The starting design was a 63-residue minibinder directed at a Paracoccus protein of the BLUF family (sensors of blue light using FAD), possibly a single domain of it. All structures and outcomes described here came from computation, not from experiment.

Target sequence: MNAHSFVLYRSETSLTPKSDVTRAMIGCARRSNLEQSLTGFLHHDDGIFFHWLEGDGDNLSLTMERIGRDPRHRNLVTLASGPLPQRRFPDCPMGYSTQSDYSLLRWMADHAVTVREQSAYAMALLSFLEERAGTPGHCQTGSQPSRSIWRAKASM

Starting design: MKAKVTIEIEARESFGSTLYSLKVTVDVDGEEYMMEGEARDDNSSRLKEMPELVAYFIRKVLQ

Predicted structure:
Amino acid sequence: MNAHSFVLYRSETSLTPKSDVTRAMIGCARRSNLEQSLTGFLHHDDGIFFHWLEGDGDNLSLTMERIGRDPRHRNLVTLASGPLPQRRFPDCPMGYSTQSDYSLLRWMADHAVTVREQSAYAMALLSFLEERAGTPGHCQTGSQPSRSIWRAKASM
Amino acid sequence: MKAKVTIEIEARESFGSTLYSLKVTVDVDGEEYMMEGEARDDNSSRLKEMPELVAYFIRKVLQ
């Protein structure tokens, strides 16, 4: 059964990586994604967003319309979209990383991506995002890691 | 072996600063490799890093 769709896009952004404003936006996006059963990962690389978003096709379409109207985005380009048999970020309502966590530019240089086909570039970018999601802490809502959880257990 | 390196740099206005876009392609005997990325004009460490990464990428492809 084909239950989901995906969109991979890039856009310019006025937001500063890891700023308070950006963290608030990530938190709002995470809450909205949870309500609409969307998952994905956002990489914020020096004024550019690279974002994979997946889930129910109607909810995804509505979310992409909201993103396209947000004045903090400019020059949004869809890099790939289509049906998705199985989620790529199933445990990640709104993952987030920046160039200080790992630079996409450096990753591209390391991986020498062949680019004869648009699908090859989109697949490489997906692989980069999946690697970021595999790093602990990147699939949070943009909140500070909770130190009290494991400290409270150690105190007992 | 024949290799061709193309370096494209574009600059455009983005939210009150300049956004530099870099695309480097290396064609080795018909197989094309690419790296690309962006940097804002107020990110000096990123701007210093870009030329070094381009040189590194070219060397890696040609090995």

The binder's third strand ran alongside a target loop, making backbone hydrogen bonds with Val113 and Val115. Its helix lay against the target helix spanning Leu105 to Asp110, and the loop after its first strand covered the target's Glu12 to Ser14 and Arg74. Each candidate was compared with the parent sequence, the best design up to that point.

## Candidate 1: E38K+E49K+V61A

In the parent sequence, Glu38 rested on the target's Ile48, Glu49 formed a salt bridge with its Arg106, and Val61 grazed its Ala112. The combination was predicted to be damaging, and the complex could not be modelled reliably. Reversing two charges near the target's Arg10 and Arg106 may have caused repulsion, although no replacement was isolated.

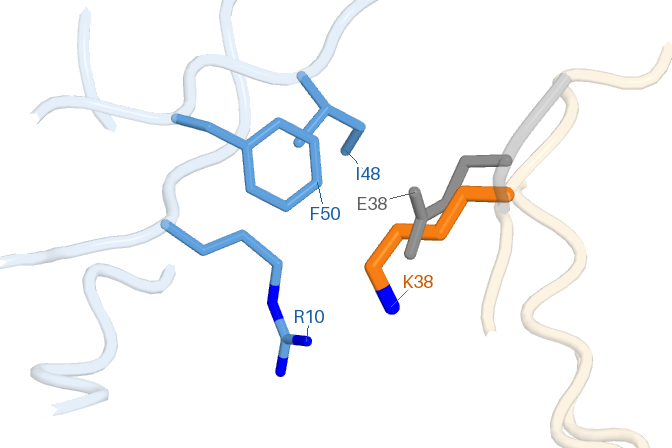
E38K near the target's Arg10, Ile48 and Phe50, with the old side chain in gray, the new one in orange and target residues in blue. The close-ups each come from a single predicted structure, whose polar contacts are dashed; some don't hold up in repeat predictions, and the text doesn't count them.

## Candidate 2: M34F

Met34 made a backbone hydrogen bond to the target's Val113 and leaned on its Val115 and Tyr121. The replacement was predicted to be tolerated, without a gain, and was not kept. Phenylalanine preserved these interactions and also reached the target's Met108 and Ala120, while the salt bridge from binder Glu49 disappeared. Either hydrophobic side chain apparently suited this patch.

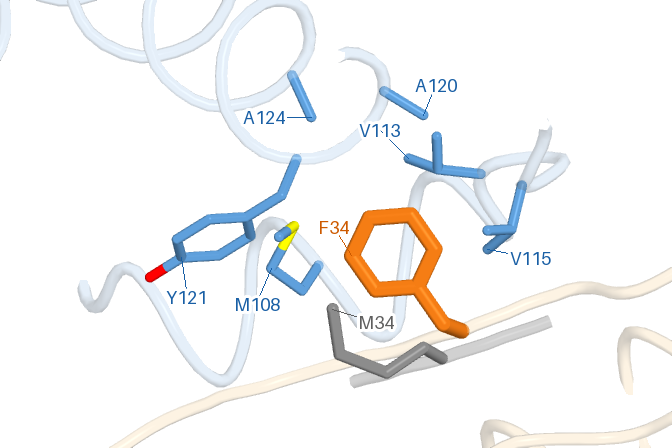
M34F among the target's Met108, Val113, Val115, Ala120 and Tyr121.

## Candidate 3: S14M+E32D+R46A

Binder Ser14 hydrogen-bonded to the target's Glu12, Glu32 paired with the backbone of its Val115, and Arg46 formed a salt bridge with its Asp45. The calculation disfavored this candidate and gave no dependable binding pose. Methionine and alanine could not reproduce those polar side-chain interactions, which may explain the decline.

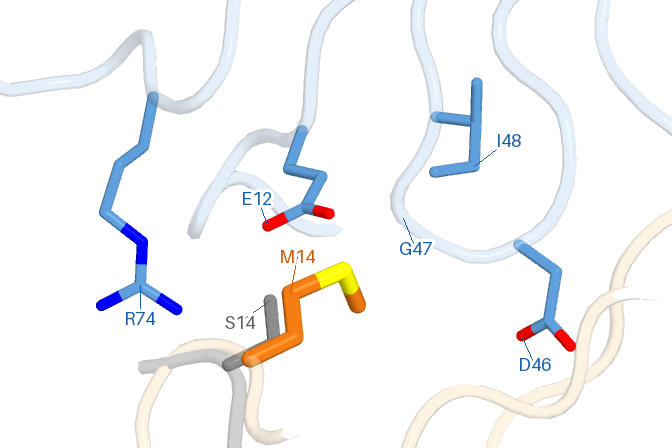
S14M near the target's Glu12, Ile48 and Arg74.

## Candidate 4: Y56R

Tyr56, on the binder's helix, lay against the target's Ala109 and hydrogen-bonded to its Asp110. This candidate was expected to be a stronger binder and became the parent sequence. Arg56 formed a salt bridge with that aspartate, and the charge pairing probably accounted for the gain, even though binder Glu49 lost its own bridge to the target's Arg106.

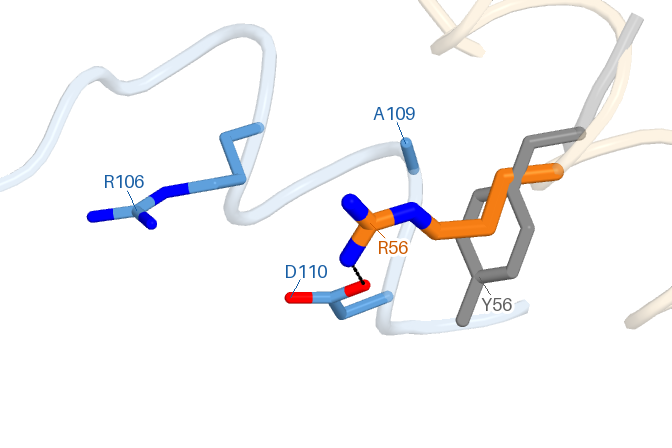
Y56R beside the target's Arg106, Ala109 and Asp110.

## Candidate 5: M34F

The replacement was repeated with Arg56 in place, where Met34 touched the target's Met108, Val115 and Tyr121. The calculation was again indifferent, and the parent sequence stood. The ring spread onto the target's Val113 and Thr114, but broader contact did not by itself improve the design.

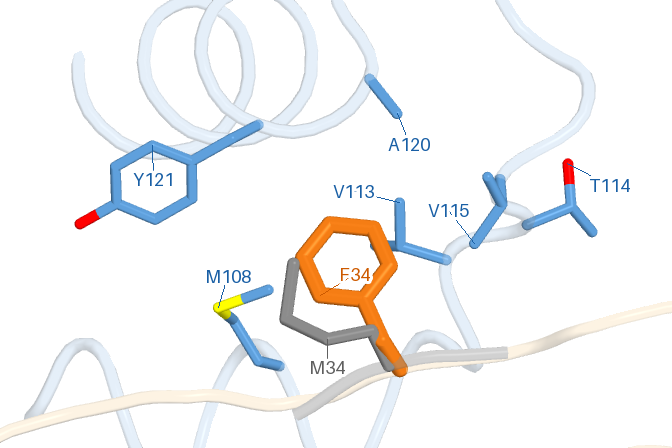
M34F with the target's Met108, Val113, Thr114, Val115 and Tyr121.

## Candidate 6: E31W+E36L

Glu31 formed a salt bridge with the target's Arg116, and Glu36 rested on its Tyr121. By the model, the candidate was less likely to bind. Trp31 and Leu36 touched the same partners, but the salt bridge was gone. That loss, or the exposure of hydrophobic groups on the strand, could have been responsible.

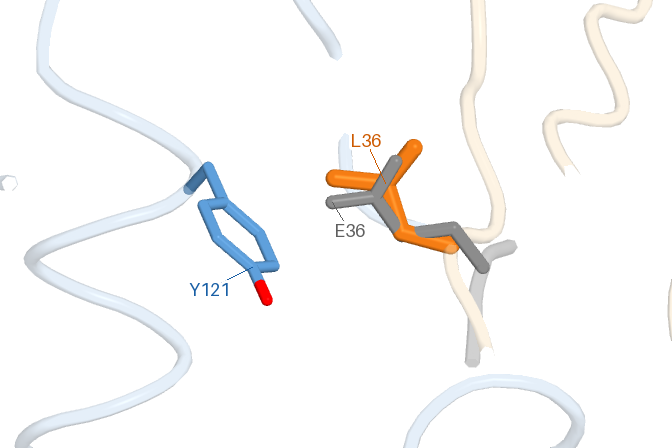
E36L against the target's Tyr121.

## Candidate 7: M34F+E36Q+A39V

Met34 occupied the hydrophobic patch around the target's Val115, Glu36 met its Tyr121, and Ala39 brushed its Asp46. Together the replacements were predicted to be advantageous, and all three were carried forward. Phe34 extended to the target's Thr114 and Ala120, Gln36 stayed on Tyr121, and Val39 lay just within reach of its Leu105. Since M34F alone had been neutral, the gain presumably needed at least one of the other replacements, though the contacts did not show which.

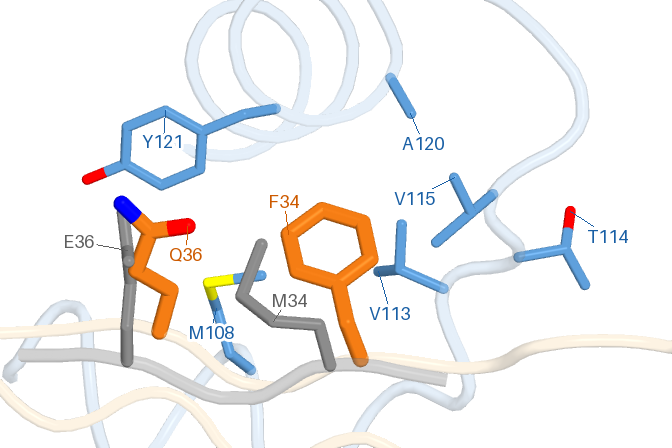
M34F+E36Q facing the target's Met108, Val113, Val115, Ala120 and Tyr121.

## Candidate 8: Y33N

Tyr33 lay along the target's loop from Ala112 to Thr114. Asparagine was predicted to be tolerated, with no advantage, and was not adopted. It stayed against the loop and hydrogen-bonded to Thr114, perhaps compensating for the missing ring.

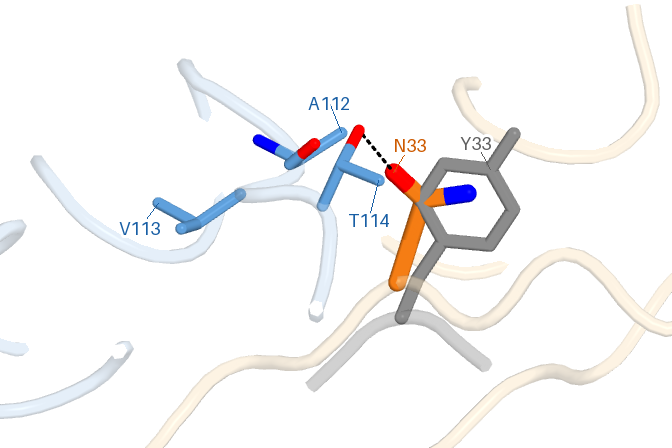
Y33N alongside the target's Ala112, Val113 and Thr114.

## Candidate 9: E32Q

Glu32 touched the target's Val115 and shared a backbone hydrogen bond with it. Predicted binding was essentially unchanged, so the parent sequence was retained. Gln32 kept both interactions, as expected for contacts that did not depend on charge.

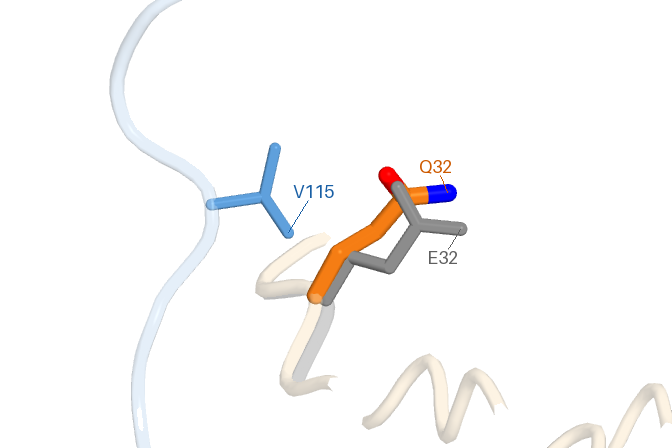
E32Q next to the target's Val115.

## Candidate 10: E13L+E38D

Glu13 and Glu38 formed salt bridges with the target's Arg74 and Arg10, respectively. The calculation neither favored nor disfavored the pair, which was set aside. Leu13 made no lasting contact, suggesting that the first bridge was dispensable. The shorter Asp38 still reached the target's Arg10 and Ile48.

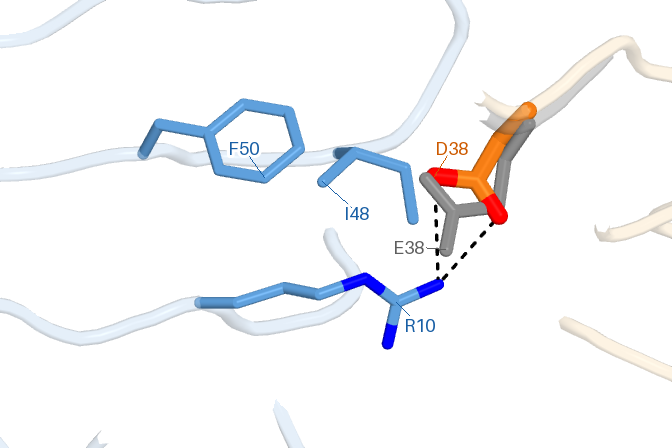
E38D near the target's Arg10, Ile48 and Phe50.

## Candidate 11: F15D+Q36F

Phe15 covered the target's Glu12, Thr13, Ser14 and Arg74, while Gln36 leaned on its Tyr121. The candidate was about as likely to bind as the parent sequence, by the model, and was not kept. Asp15 covered less surface but formed a salt bridge with the target's Arg74, possibly an even exchange. Phe36 remained against Tyr121.

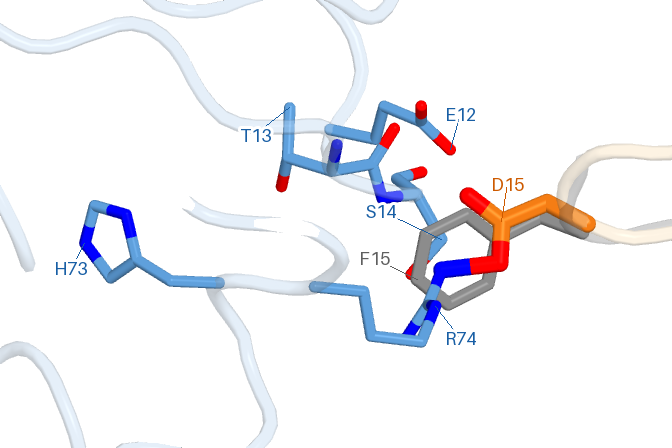
F15D by the target's Glu12, Thr13, Ser14 and Arg74.

## Candidate 12: D42S+L53A

Asp42 sat close to the like-charged Asp46 of the target, and Leu53 pressed against its Leu105, Arg106 and Ala109. The calculation favored this candidate, making it the new parent sequence. Ser42 hydrogen-bonded to Asp46, turning a likely repulsion into an attraction, and Ala53 touched only Leu105.

The binder also appeared to shift. Arg40 gained a hydrogen bond to the backbone of the target's Gly47, while Glu31 and Glu32 lost their bonds to its Arg116 and Val115. Charge relief was a plausible cause of the gain, but the smaller residue at 53 may also have helped the helix settle.

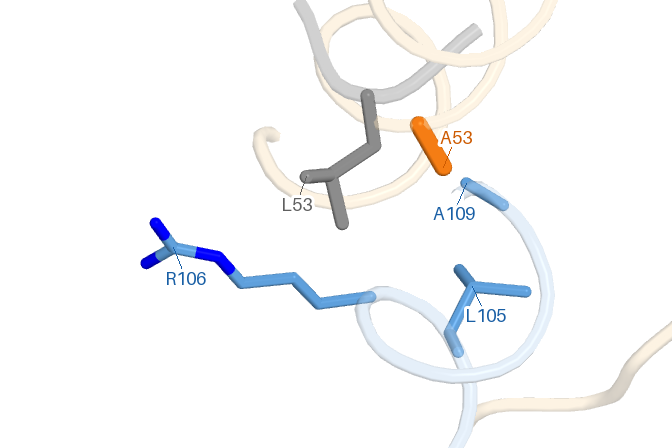
L53A opposite the target's Leu105, Arg106 and Ala109.

## Candidate 13: F15Q+F34Q

Phe15 lay over the target's Glu12 to Ser14 and Arg74, and Phe34 now rested on its Val113 and Arg116. A weaker binder was expected from this pair. Gln15 retained most of the old contacts, whereas Gln34 kept only the backbone hydrogen bond to Val113. Lost packing at 34 was therefore the likelier cause.

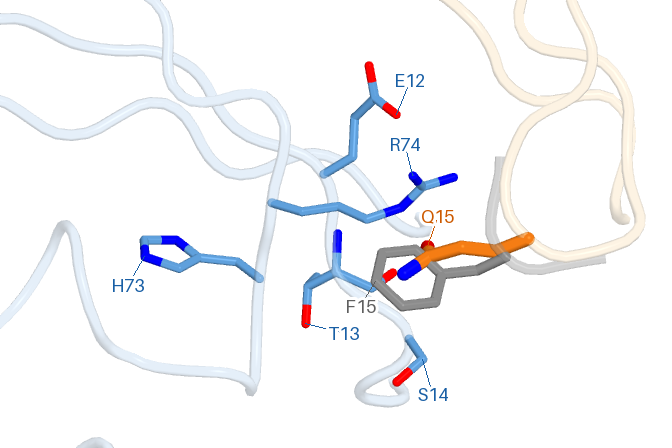
F15Q with the target's Glu12, Thr13, Ser14 and Arg74.

## Candidate 14: R40Q+M50I

Arg40 touched the target's Asp46 and hydrogen-bonded to the backbone of its Gly47, while Met50 skimmed its Leu105. The replacements were predicted to be tolerated but offered no improvement and were dropped. Gln40 preserved the hydrogen bond, which apparently required no positive charge, and Ile50 remained peripheral.

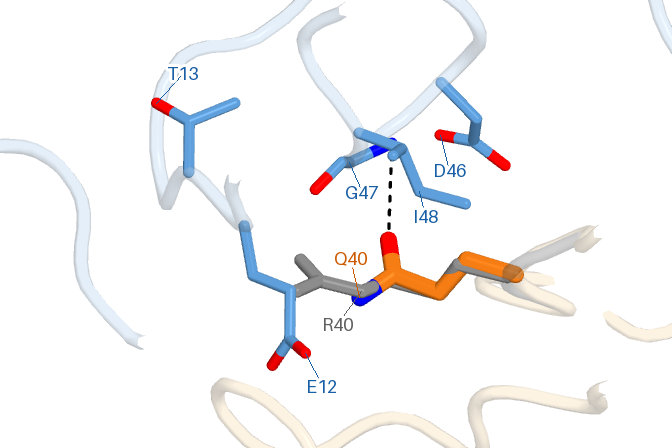
R40Q near the target's Asp46, Gly47 and Ile48.

## Candidate 15: F34N

Phe34 bonded through its backbone to the target's Val113 and set its ring against that residue and Arg116. Asparagine was predicted to be damaging. It made only glancing contact with the loop, and the backbone bond was lost. Taken with the methionine and glutamine variants, this suggested that a sizeable hydrophobic side chain helped hold the strand in place.

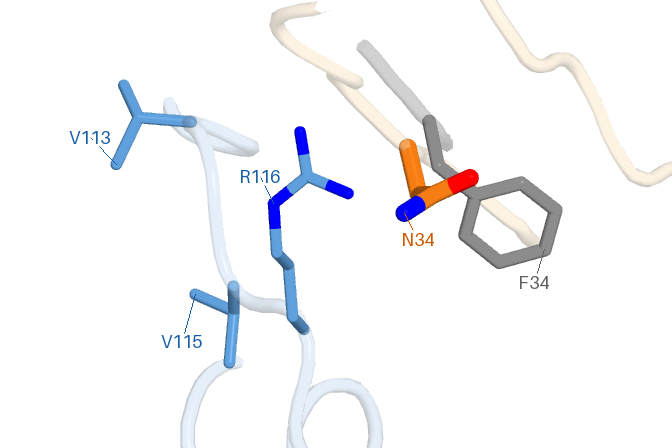
F34N beside the target's Val113, Val115 and Arg116.

## Candidate 16: R46S

Binder Arg46 formed a salt bridge with the target's Asp45 and touched its Asp46 and Gln99. The model judged the serine variant less likely to bind. Ser46 hydrogen-bonded to the target's Asp46 but no longer reached Asp45. A short, neutral side chain was probably a poor substitute for a long, positive one beside these adjacent acids.

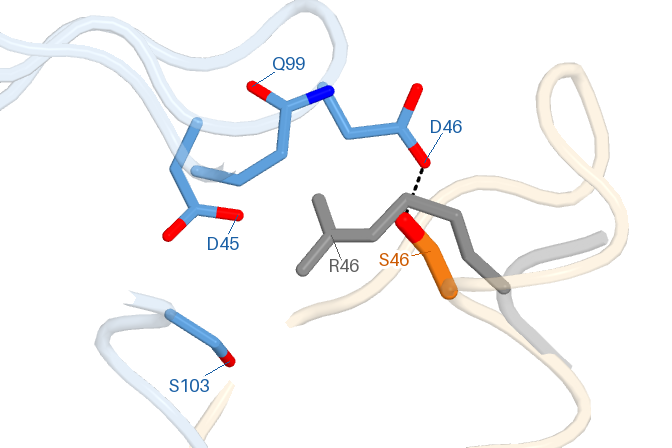
R46S facing the target's Asp45, Asp46 and Gln99.

## Candidate 17: F15W

Phe15 spanned the target's Glu12 to Ser14 and Arg74. Tryptophan left predicted binding about the same and was not carried forward. It added contact with the target's His73 and a hydrogen bond to the backbone of its Glu12. The contacts did not explain why these additions brought no gain.

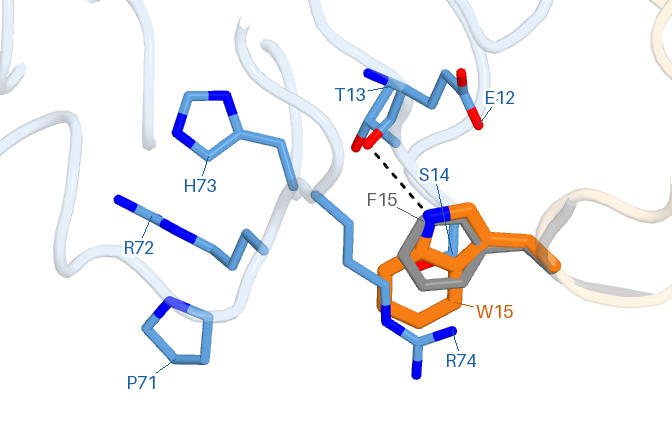
Trp replacing Phe in F15W, over the target's Glu12, Thr13, Ser14, His73 and Arg74.

## Candidate 18: S14A+R46L+R56K

Binder Ser14 hydrogen-bonded to the target's Glu12, and Arg46 and Arg56 formed salt bridges with its Asp45 and Asp110. This candidate was expected to be a far weaker binder. Ala14 lost the hydrogen bond, and Leu46 lay against the target's Leu105 instead of the acids. Lys56 kept its salt bridge but gave up arginine's packing along the target helix. Losing Arg46 probably contributed, as it had been damaging alone, and the other replacements may have compounded the effect.

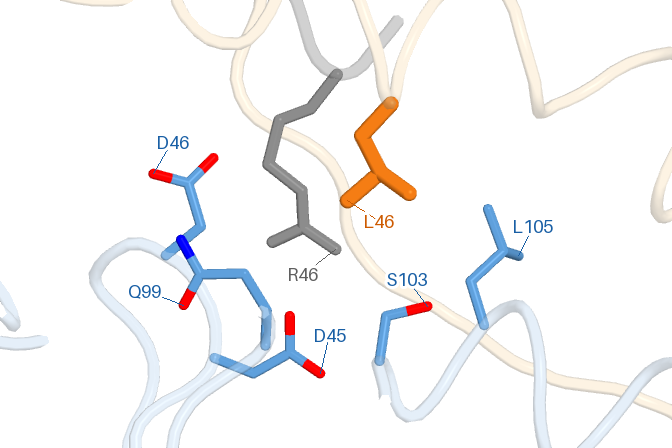
R46L near the target's Asp45, Asp46 and Leu105.

## Candidate 19: Q36N

Gln36 rested on the target's Tyr121. Shortening it by one methylene group was disfavored by the calculation. Asn36 still touched the tyrosine, so the direct contact did not explain the result. Binder Leu22 lost contact with the target's Leu105, and asparagine's low preference for strands may have played a part.

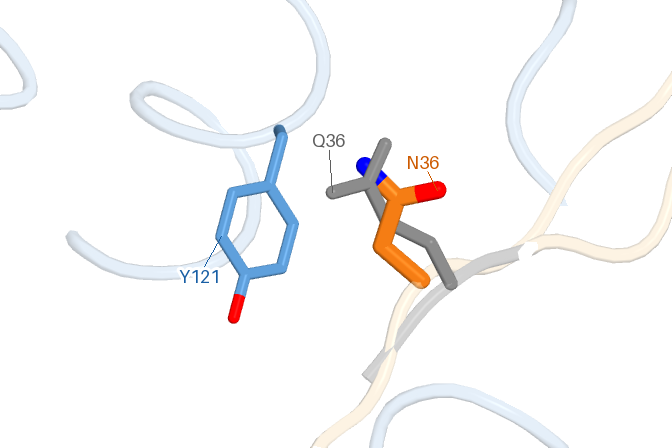
Q36N against the target's Tyr121.

## What the predictions favored

Candidate 12 was the best design overall, carrying M34F+E36Q+A39V+D42S+L53A+Y56R. It was expected to be a far stronger binder than the starting design, and its interface was modelled with confidence.

Final design: MKAKVTIEIEARESFGSTLYSLKVTVDVDGEEYFMQGEVRDSNSSRLKEMPEAVARFIRKVLQ

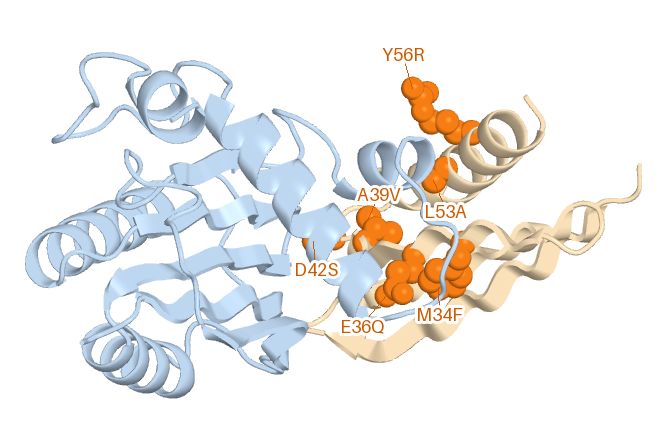
The final complex, with the target in pale blue, the binder in pale orange and side chains that differ from the start as orange spheres.

The predictions favored a binder that complemented the target's acidic residues, with arginine at 46 for the target's Asp45 and arginine at 56 for its Asp110. Serine at 42, beside the target's Asp46, was favored in combination with alanine at 53. On the third strand, position 34 needed a large hydrophobic residue, methionine or phenylalanine, against the target's Val113 loop, and glutamine was preferred to asparagine at 36. An acid at 38 and serine at 14 suited the target's Arg10 and Glu12, although these were tested only alongside other replacements. Positions 13, 15, 32, 33, 40 and 50 were more permissive.

By the model, the changes to avoid were a polar amide at 34, the loss of arginine at 46, asparagine at 36 and, less certainly, positive charges facing the target's arginines from 38 and 49. Matching charge and preserving the packing at 34 appeared to matter more than simply enlarging the contact surface.